# Reading a nanobody interface on an Acinetobacter RHS protein

The surface this nanobody covers is a run of beta strands and adjoining loops, where hydrophobic side chains lie among charged and polar ones. It belongs to an RHS repeat domain-containing protein from Acinetobacter, possibly a single domain of it. All structures and binding effects here are computed, and only experiments could confirm them.

Target sequence: MVKSQTYNAFGEIISETDGNGNTSSLSYNTMGKLTKKVLPTVDIRKSDGTVVQGTPTLEYGYDLSGRLLTSKDANGNINKQSYLNGRNLETGDWLVEKETHADTGEVSNLYDVYGNLIEQSNALGVKTGYSYDINGNLIQI

Starting nanobody: QVQLQESGGGLVQPGGSLRLSCAASGTRFRLIDMGWYRQAPGKERELVASIFSGGSTYYAESVEGRFTISRDNVKNTLYLQMNSLKPEDTAMYYCRDELRLSWGQGTQVTVSS

Predicted complex (target, then binder):
């Protein structure tokens, strides 16, 4: 649980304290976007299953439109993304063109004219295709 | 404007299992940090599990070894697999976008004999 929170003058949360009394701190840029979160000392289970203890600092970078460009995870790995113009017409989602993951490499994305994801290509060049019914629901397979 | 919708809650006996889902729109959630929280009646909301953009996870001590947080990049869906459920796991469960600090509507989990 978040047991308590504190706020800056803009009403943004700048600290959160969990039920065990551990406090994280949060920082924002002038657009009001979260740029940094400092976690308390915790055990972190990595994707490979190992457990390390640390005080991780999560960081986030944005373009001038407020879209997420970079993130730093609890292990210090930096992940990046780029965008196509436009949005999904139904959901308003930004159209992520490429994702660069520190451990798995680049993912490339293609979209239809409605902004629905129709293909992903991974770093090995393996392509996965997606299709949708008239109502926009993903058709398996 | 991120929208989060939880599902998969229900009534289960002690020792049982449930898998909660959180469908996300307005963001590619694998590129941001996400969390599961719970709130039992009369208690404050508590963190249950987190998954970070790089795939690292964190679990509260009360659920470690029993719960697993994961996500499906294709369906843009966050999951919480809950095994070996106990009466003290009874709560409303919420997913959270940790970047925008936004909450889902919640799904009720009730563990009773």
């Amino acid at each position: 649980m978040v047991k308590s929170q504190t706020y800056n003058a803009f009403g943004e949360i700048i600290s959160e304290t969990d039920g065990n009394g551990n406090t994280s701190s949060l920082s924002y840029n002038t657009m009001g976007k979260l740029t940094k979160k400092v976690l308390p000392t915790v055990d972190i289970r990595k994707s490979d299953g190992t457990v390390v203890q640390g005080t991780p600092t999560l960081e986030y970078g944005y373009d001038l439109s407020g879209r997420l460009l970079t993130s730093k995870d609890a292990n210090g790995n930096i992940n990046k993304q780029s965008y196509l113009n436009g949005r999904n017409l139904e959901t308003g989602d930004w159209l992520v063109e490429k994702e660069t993951h520190a451990d798995t490499g680049e993912v490339s994305n293609l979209y239809d004219v409605y902004g629905n994801l129709i293909e992903q290509s991974n770093a090995l060049g393996v392509k996965t295709g997606y299709s949708y019914d008239i109502n926009g629901n993903l058709i398996q397979i | 404007q991120v929208q989060l919708q939880e599902s998969g809650g229900g009534l289960v006996q002690p020792g049982g299992s449930l898998r909660l889902s959180c469908a996300a729109s307005g963001t590619r959630f694998r590129l941001i940090d996400m969390g599961w929280y719970r709130q039992a009646p009369g208690k404050e909301r508590e963190l249950v599990a987190s998954i970070f953009s790089g795939g690292s996870t964190y679990y509260a001590e009360s659920v470690e070894g029993r719960f697993t947080i994961s996500r499906d990049n294709v369906k843009n869906t966050l999951y919480l697999q809950m095994n070996s459920l106990k009466p003290e796991d009874t709560a409303m469960y919420y997913c959270r976008d940790e970047l925008r600090l936004s909450w889902g509507q919640g799904t009720q989990v009730t563990v009773s004999s």

Numbering is sequential along each chain, not by an antibody scheme. Every edit is in the binder, and each mutant is built on and compared with the running best, initially the starting nanobody.

## Mutant 1

What does threonine in place of Ser53, in CDR2, do?

Result: Predicted binding is essentially unchanged, so the starting design stays. Serine hydrogen-bonds to target Ser71, whereas threonine only grazes target Ser71, Asn79 and His101. That bond appears dispensable.

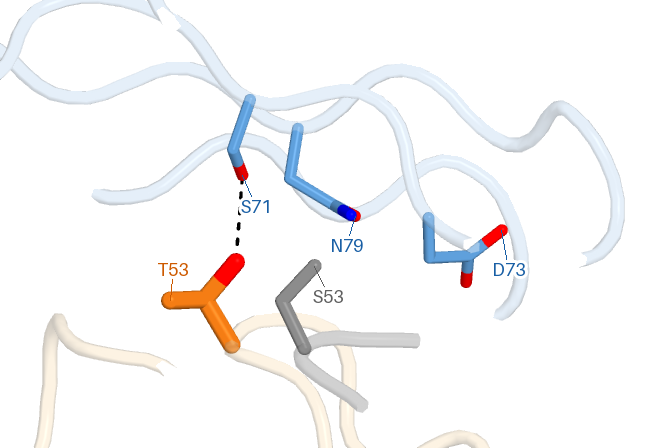
Threonine in place of Ser53 near target Ser71, Asp73 and Asn79, with old side chains gray, new ones orange and target residues blue. Only one of the repeated predictions is pictured each time, with dashes for its possible hydrogen bonds; the text goes by what most predictions agree on, which may be fewer bonds.

## Mutant 2

How does glutamate in place of Tyr58, in CDR2, fare?

Result: It is predicted to impair binding and is dropped. Tyrosine brushes target Val42 and Asp43, while the mutant has no reliable placement. A negative charge may be unwelcome beside a hydrophobic residue and another acid.

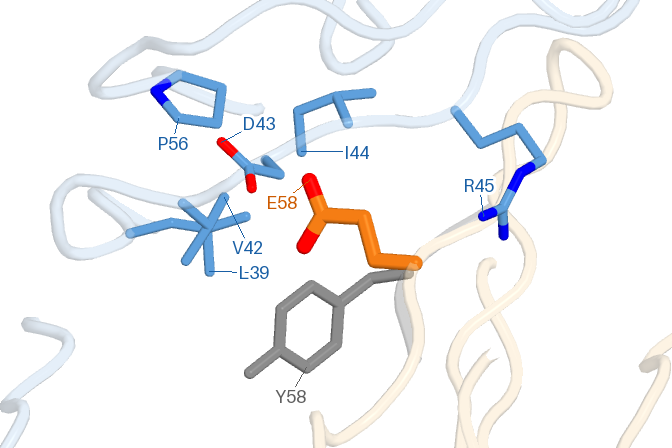
Glutamate in place of Tyr58, laid onto the earlier pose near target Val42 and Asp43.

## Mutant 3

What about threonine in place of Ser53, glutamine in place of Thr57 and leucine in place of Tyr58, all in CDR2?

Result: The mutant is predicted to bind more tightly and becomes the running best. Leucine nestles against target Val42 and Ala74, glutamine keeps the backbone hydrogen bond with target Arg45, and threonine again loses the bond to target Ser71. The new hydrophobic packing is a plausible cause, though leucine is not tested alone.

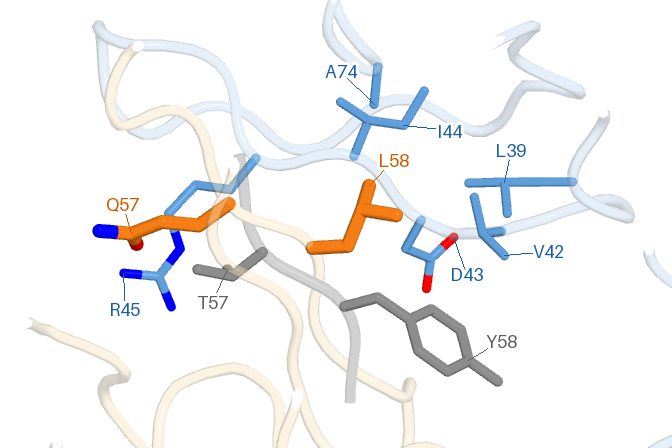
Leucine in place of Tyr58 and glutamine in place of Thr57, near target Val42, Arg45 and Ala74.

## Mutant 4

What follows from glutamate in place of Asp33, in CDR1, with phenylalanine in place of Leu58?

Result: Predicted binding is reduced, and neither edit is kept. Glutamate preserves the hydrogen bond to target Tyr60 and also reaches target Leu58. Phenylalanine has no lasting contact, so losing leucine's packing may be the cost.

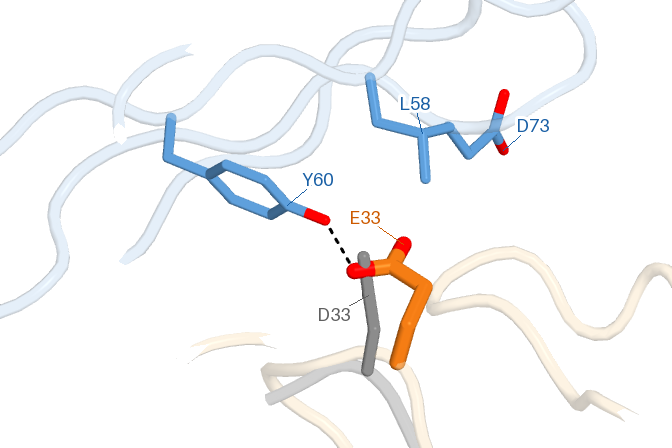
Glutamate in place of Asp33, near target Leu58, Tyr60 and Asp73.

## Mutant 5

How does the interface respond to leucine in place of Glu98, in CDR3?

Result: This edit is expected to reduce affinity sharply and is discarded. Glutamate forms a salt bridge with target Lys37, which uncharged leucine cannot replace, and no dependable pose emerges.

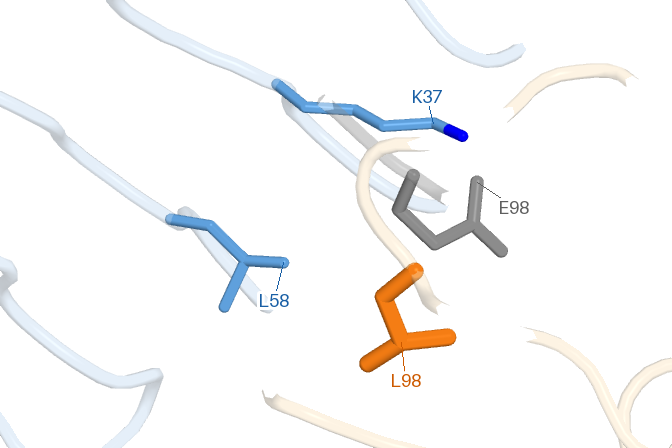
Leucine in place of Glu98, near target Lys37 and Leu58.

## Mutant 6

What happens with lysine in place of Ser56, in CDR2?

Result: The mutant is predicted to bind far more weakly, so serine stays. In the running best, serine hydrogen-bonds to target Asp73. Lysine might seem a good partner for that acid, but the mutant cannot be placed with confidence. The long side chain may lack room.

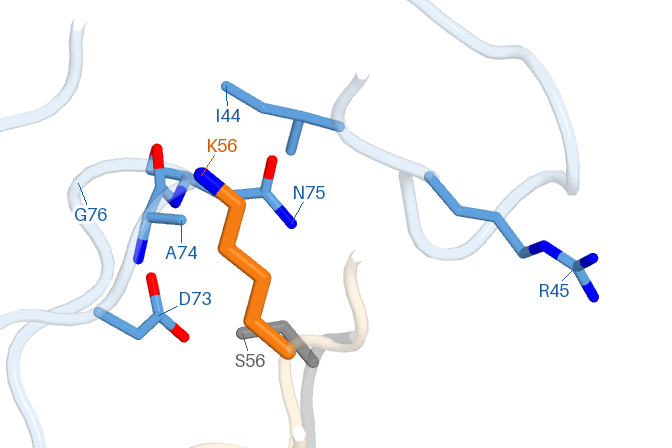
Lysine in place of Ser56, laid onto the earlier pose near target Asp73, Ala74 and Asn75.

## Mutant 7

How about valine in place of Tyr59, in CDR2, and phenylalanine in place of Leu101, in CDR3?

Result: The pair is predicted to impair binding and is set aside. Tyrosine rests against target Arg45, which valine scarcely reaches. Phenylalanine retains leucine's contact with target Leu26 but trades target Ile13 for Tyr28. Either edit could be responsible.

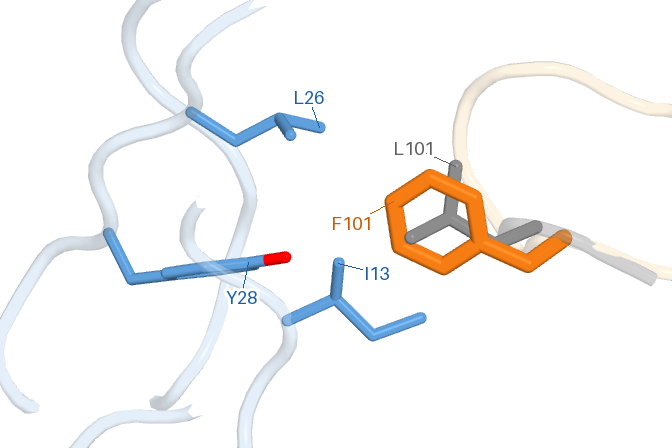
Phenylalanine in place of Leu101, near target Ile13, Leu26 and Tyr28.

## Mutant 8

What comes of lysine in place of Gln57 and tryptophan in place of Arg96, in CDR3?

Result: Predicted binding is reduced, the pose is uncertain, and both edits are dropped. Tryptophan removes a possible repulsion from target Lys37, but also a salt bridge with target Glu16. Lysine puts a positive charge where the backbone bonds to target Arg45. Their effects cannot be separated.

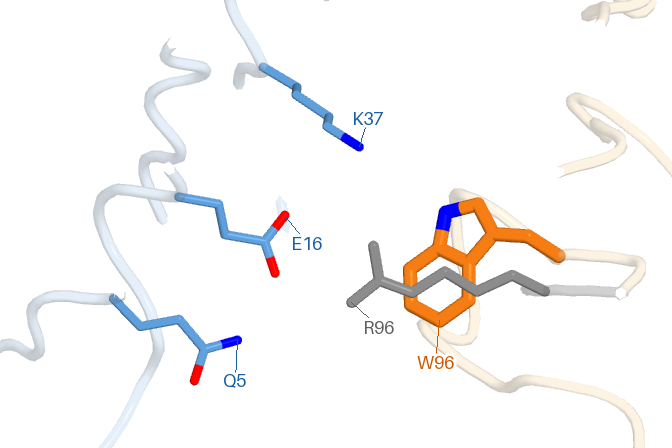
Tryptophan in place of Arg96, near target Gln5, Glu16 and Lys37.

## Mutant 9

What is the effect of phenylalanine in place of Tyr59, with isoleucine in place of Leu99 and serine in place of Leu101 in CDR3?

Result: Together they are expected to reduce affinity greatly, and none is kept. The original residues lie against target Arg45, Tyr60, and Ile13 with Leu26, respectively. With no credible pose for the mutant, the contacts cannot show which edit matters.

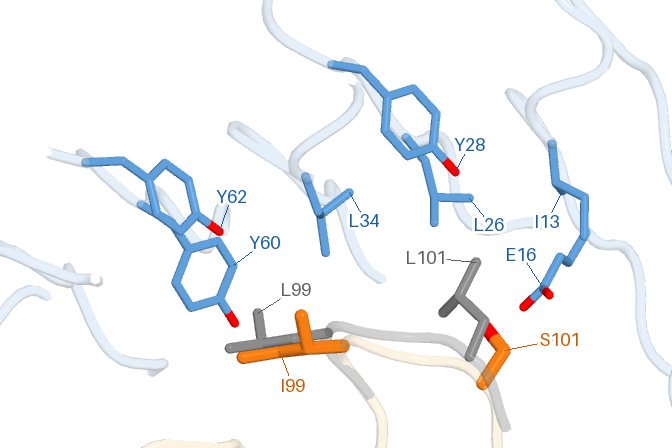
Isoleucine in place of Leu99 and serine in place of Leu101, near target Ile13, Leu26 and Tyr60.

## Mutant 10

What does lysine in place of Glu98 do?

Result: Predicted binding is severely reduced, with no reliable pose, so glutamate stays. The edit puts a positive charge where an acid paired with target Lys37. Since neutral leucine also fares badly, the salt bridge itself probably matters.

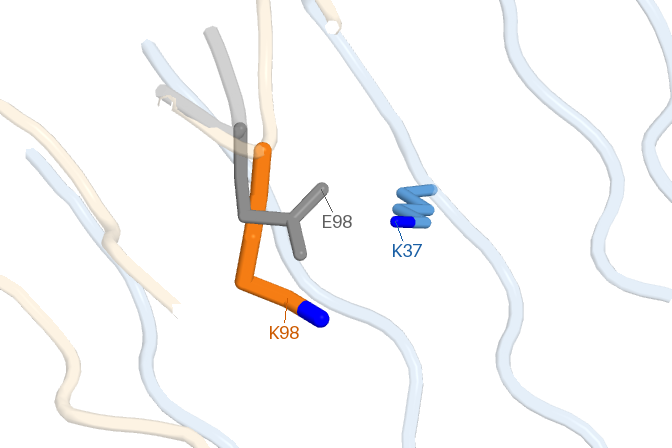
Lysine in place of Glu98, laid onto the earlier pose near target Lys37.

## Mutant 11

What if the binder has alanine in place of Gly26, in CDR1, isoleucine in place of Thr53 and lysine in place of Leu58?

Result: It is predicted to bind much more weakly and is discarded. Glycine only skims target Thr91 and Asp93, and threonine target Ser71 and His101. Leucine's packing on target Val42 and Ala74 seems the most to lose, but an unresolved pose and three edits leave the cause open.

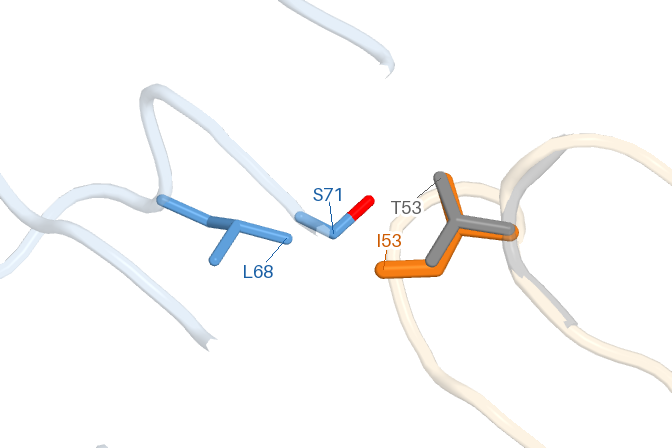
Isoleucine in place of Thr53, laid onto the earlier pose near target Leu68 and Ser71.

## Mutant 12

How does valine in place of Phe52, in CDR2, perform?

Result: This edit is predicted to impair binding greatly and is dropped. The aromatic ring lies across target Leu58, Asp73 and Ala74. Valine is also hydrophobic but probably too small to cover them, and the mutant finds no convincing pose.

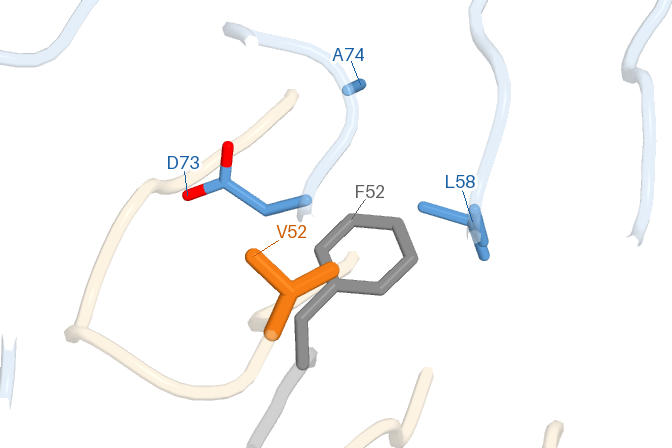
Valine in place of Phe52, near target Leu58, Asp73 and Ala74.

## Mutant 13

What about proline in place of Gly26, serine in place of Asp33 and alanine in place of Ser56?

Result: Predicted binding is about the same, and the running best stands. Proline, like glycine, just brushes target Asp93. Hydrogen bonds to target Tyr60 and Asp73 give way to glancing contacts, and binder Leu31 leaves target Val96. Neither bond seems essential here, supporting size as the problem with lysine at 56.

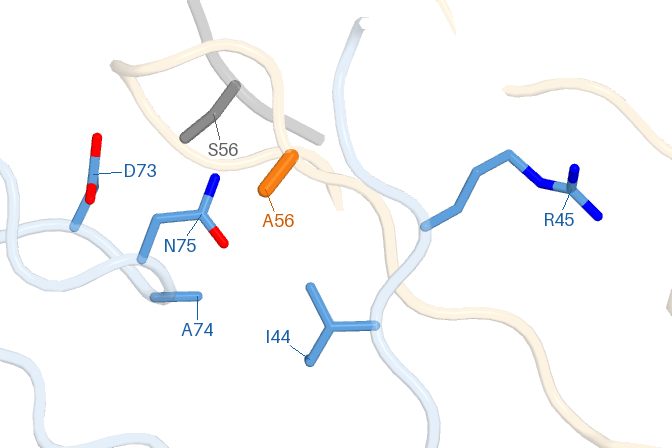
Alanine in place of Ser56, near target Asp73, Ala74 and Asn75.

## Mutant 14

What happens with glutamate in place of Tyr59 and serine in place of Leu101?

Result: Predicted binding is greatly improved, making this the running best. The pose shifts. Glutamate's backbone hydrogen-bonds with that of target Arg45, and serine exchanges hydrophobic packing for a hydrogen bond to target Lys37.

Binder Leu58 moves from target Val42 to Ile44 and Pro56. Framework Glu44 leaves target Lys3 and bonds to the backbone of target Gly19, despite the like charge of target Asp18. Serine at 101 also appears in mutant 9, so its value may depend on its companions, and neither edit earns sole credit.

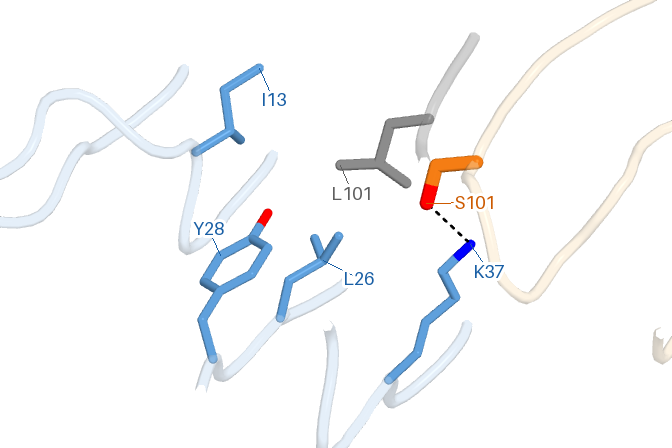
Serine in place of Leu101, near target Ile13, Leu26 and Lys37.

## Mutant 15

How do proline in place of Asp33, isoleucine in place of Phe52 and glutamine in place of Leu99 fare?

Result: They are expected to reduce affinity steeply and are not kept. Aspartate and leucine both contact target Tyr60, and phenylalanine still covers target Leu58, Asp73 and Ala74. The mutant's placement is unreliable. Losing the ring may suffice, as in mutant 12, though the other edits could contribute.

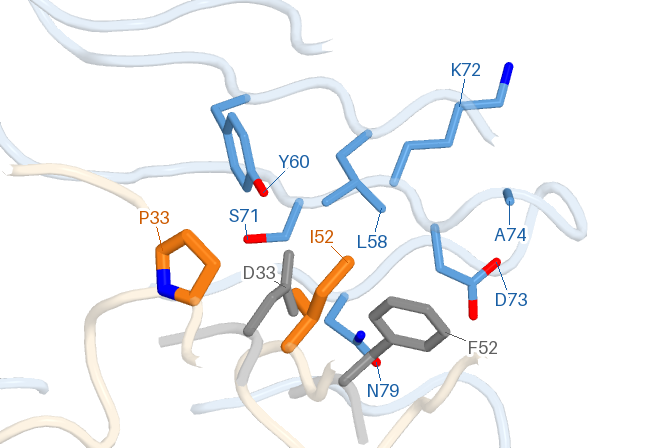
Isoleucine in place of Phe52 and proline in place of Asp33, near target Leu58, Tyr60 and Ala74.

## Mutant 16

What follows from glutamate in place of Gly54, in CDR2, and valine in place of Leu58?

Result: The mutant is predicted to bind far more weakly, lacks a trustworthy pose and is dropped. Glycine sits lightly against target Asn79, His101 and Thr104, where glutamate may not fit. Valine may be too short to reach target Ile44 and Pro56 as leucine does.

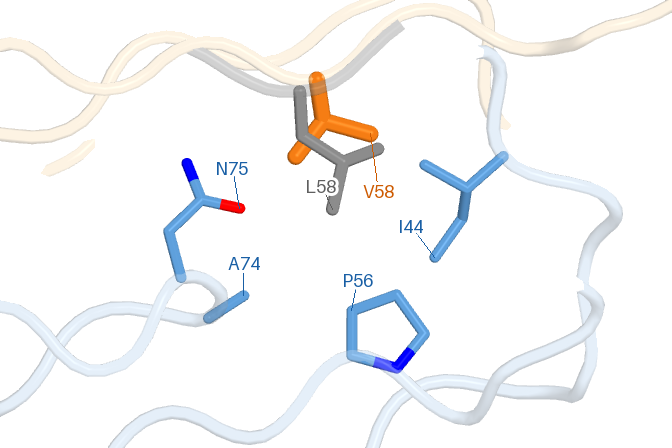
Valine in place of Leu58, laid onto the earlier pose near target Ile44 and Pro56.

## Mutant 17

What does asparagine in place of Phe29, in CDR1, do?

Result: It is predicted to improve binding and is kept. Phenylalanine has no consistent contact, while asparagine rests on target Asp93 and hydrogen-bonds to the backbone of target Trp94. Binder Arg28 gains a salt bridge with target Glu90 and hydrogen bonds to target Asp93 and Gly136, although binder Leu31 leaves target Gln81. The polar side chain seems to settle CDR1 against this target loop.

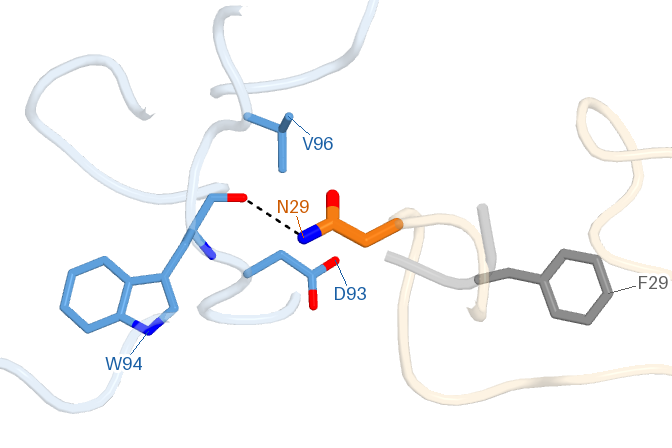
Asparagine in place of Phe29, with the old binder laid onto the new pose near target Asp93, Trp94 and Val96.

## What this target wants

The best design is mutant 17, which carries Asn29, Thr53, Gln57, Leu58, Glu59 and Ser101. It is predicted to bind much more tightly than the starting nanobody, with a confidently modelled interface.

Final nanobody: QVQLQESGGGLVQPGGSLRLSCAASGTRNRLIDMGWYRQAPGKERELVASIFTGGSQLEAESVEGRFTISRDNVKNTLYLQMNSLKPEDTAMYYCRDELRSSWGQGTQVTVSS

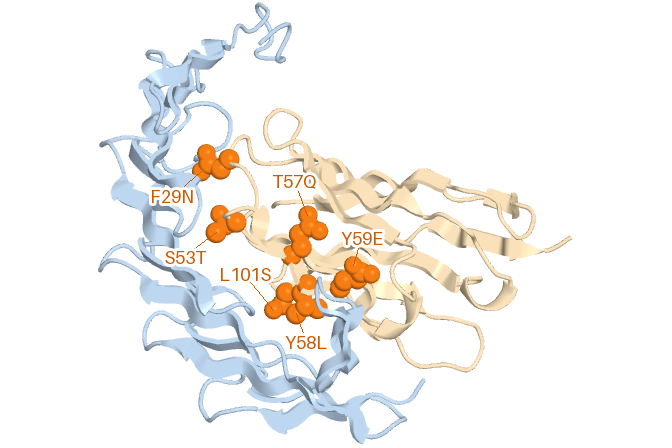
The final complex, with the target pale blue, the binder pale orange and side chains that differ from the start as orange spheres.

Single edits give the firmest lessons. The predictions favor an acid at binder position 98 facing target Lys37, an aromatic ring at 52 over target Leu58 and Ala74, and asparagine at 29 beside target Asp93 and Trp94. Combined edits suggest leucine at 58 for the patch around target Ile44, and glutamate at 59 together with serine at 101. Binder Arg28 and Arg30 add salt bridges to target Glu90 and Glu99, though neither is varied.

Position 53 accepts serine or threonine, and 56 appears to need a small side chain. The predictions argue against lysine at 56, glutamate at 58, shrinking the ring at 52, and removing or reversing the charge at 98.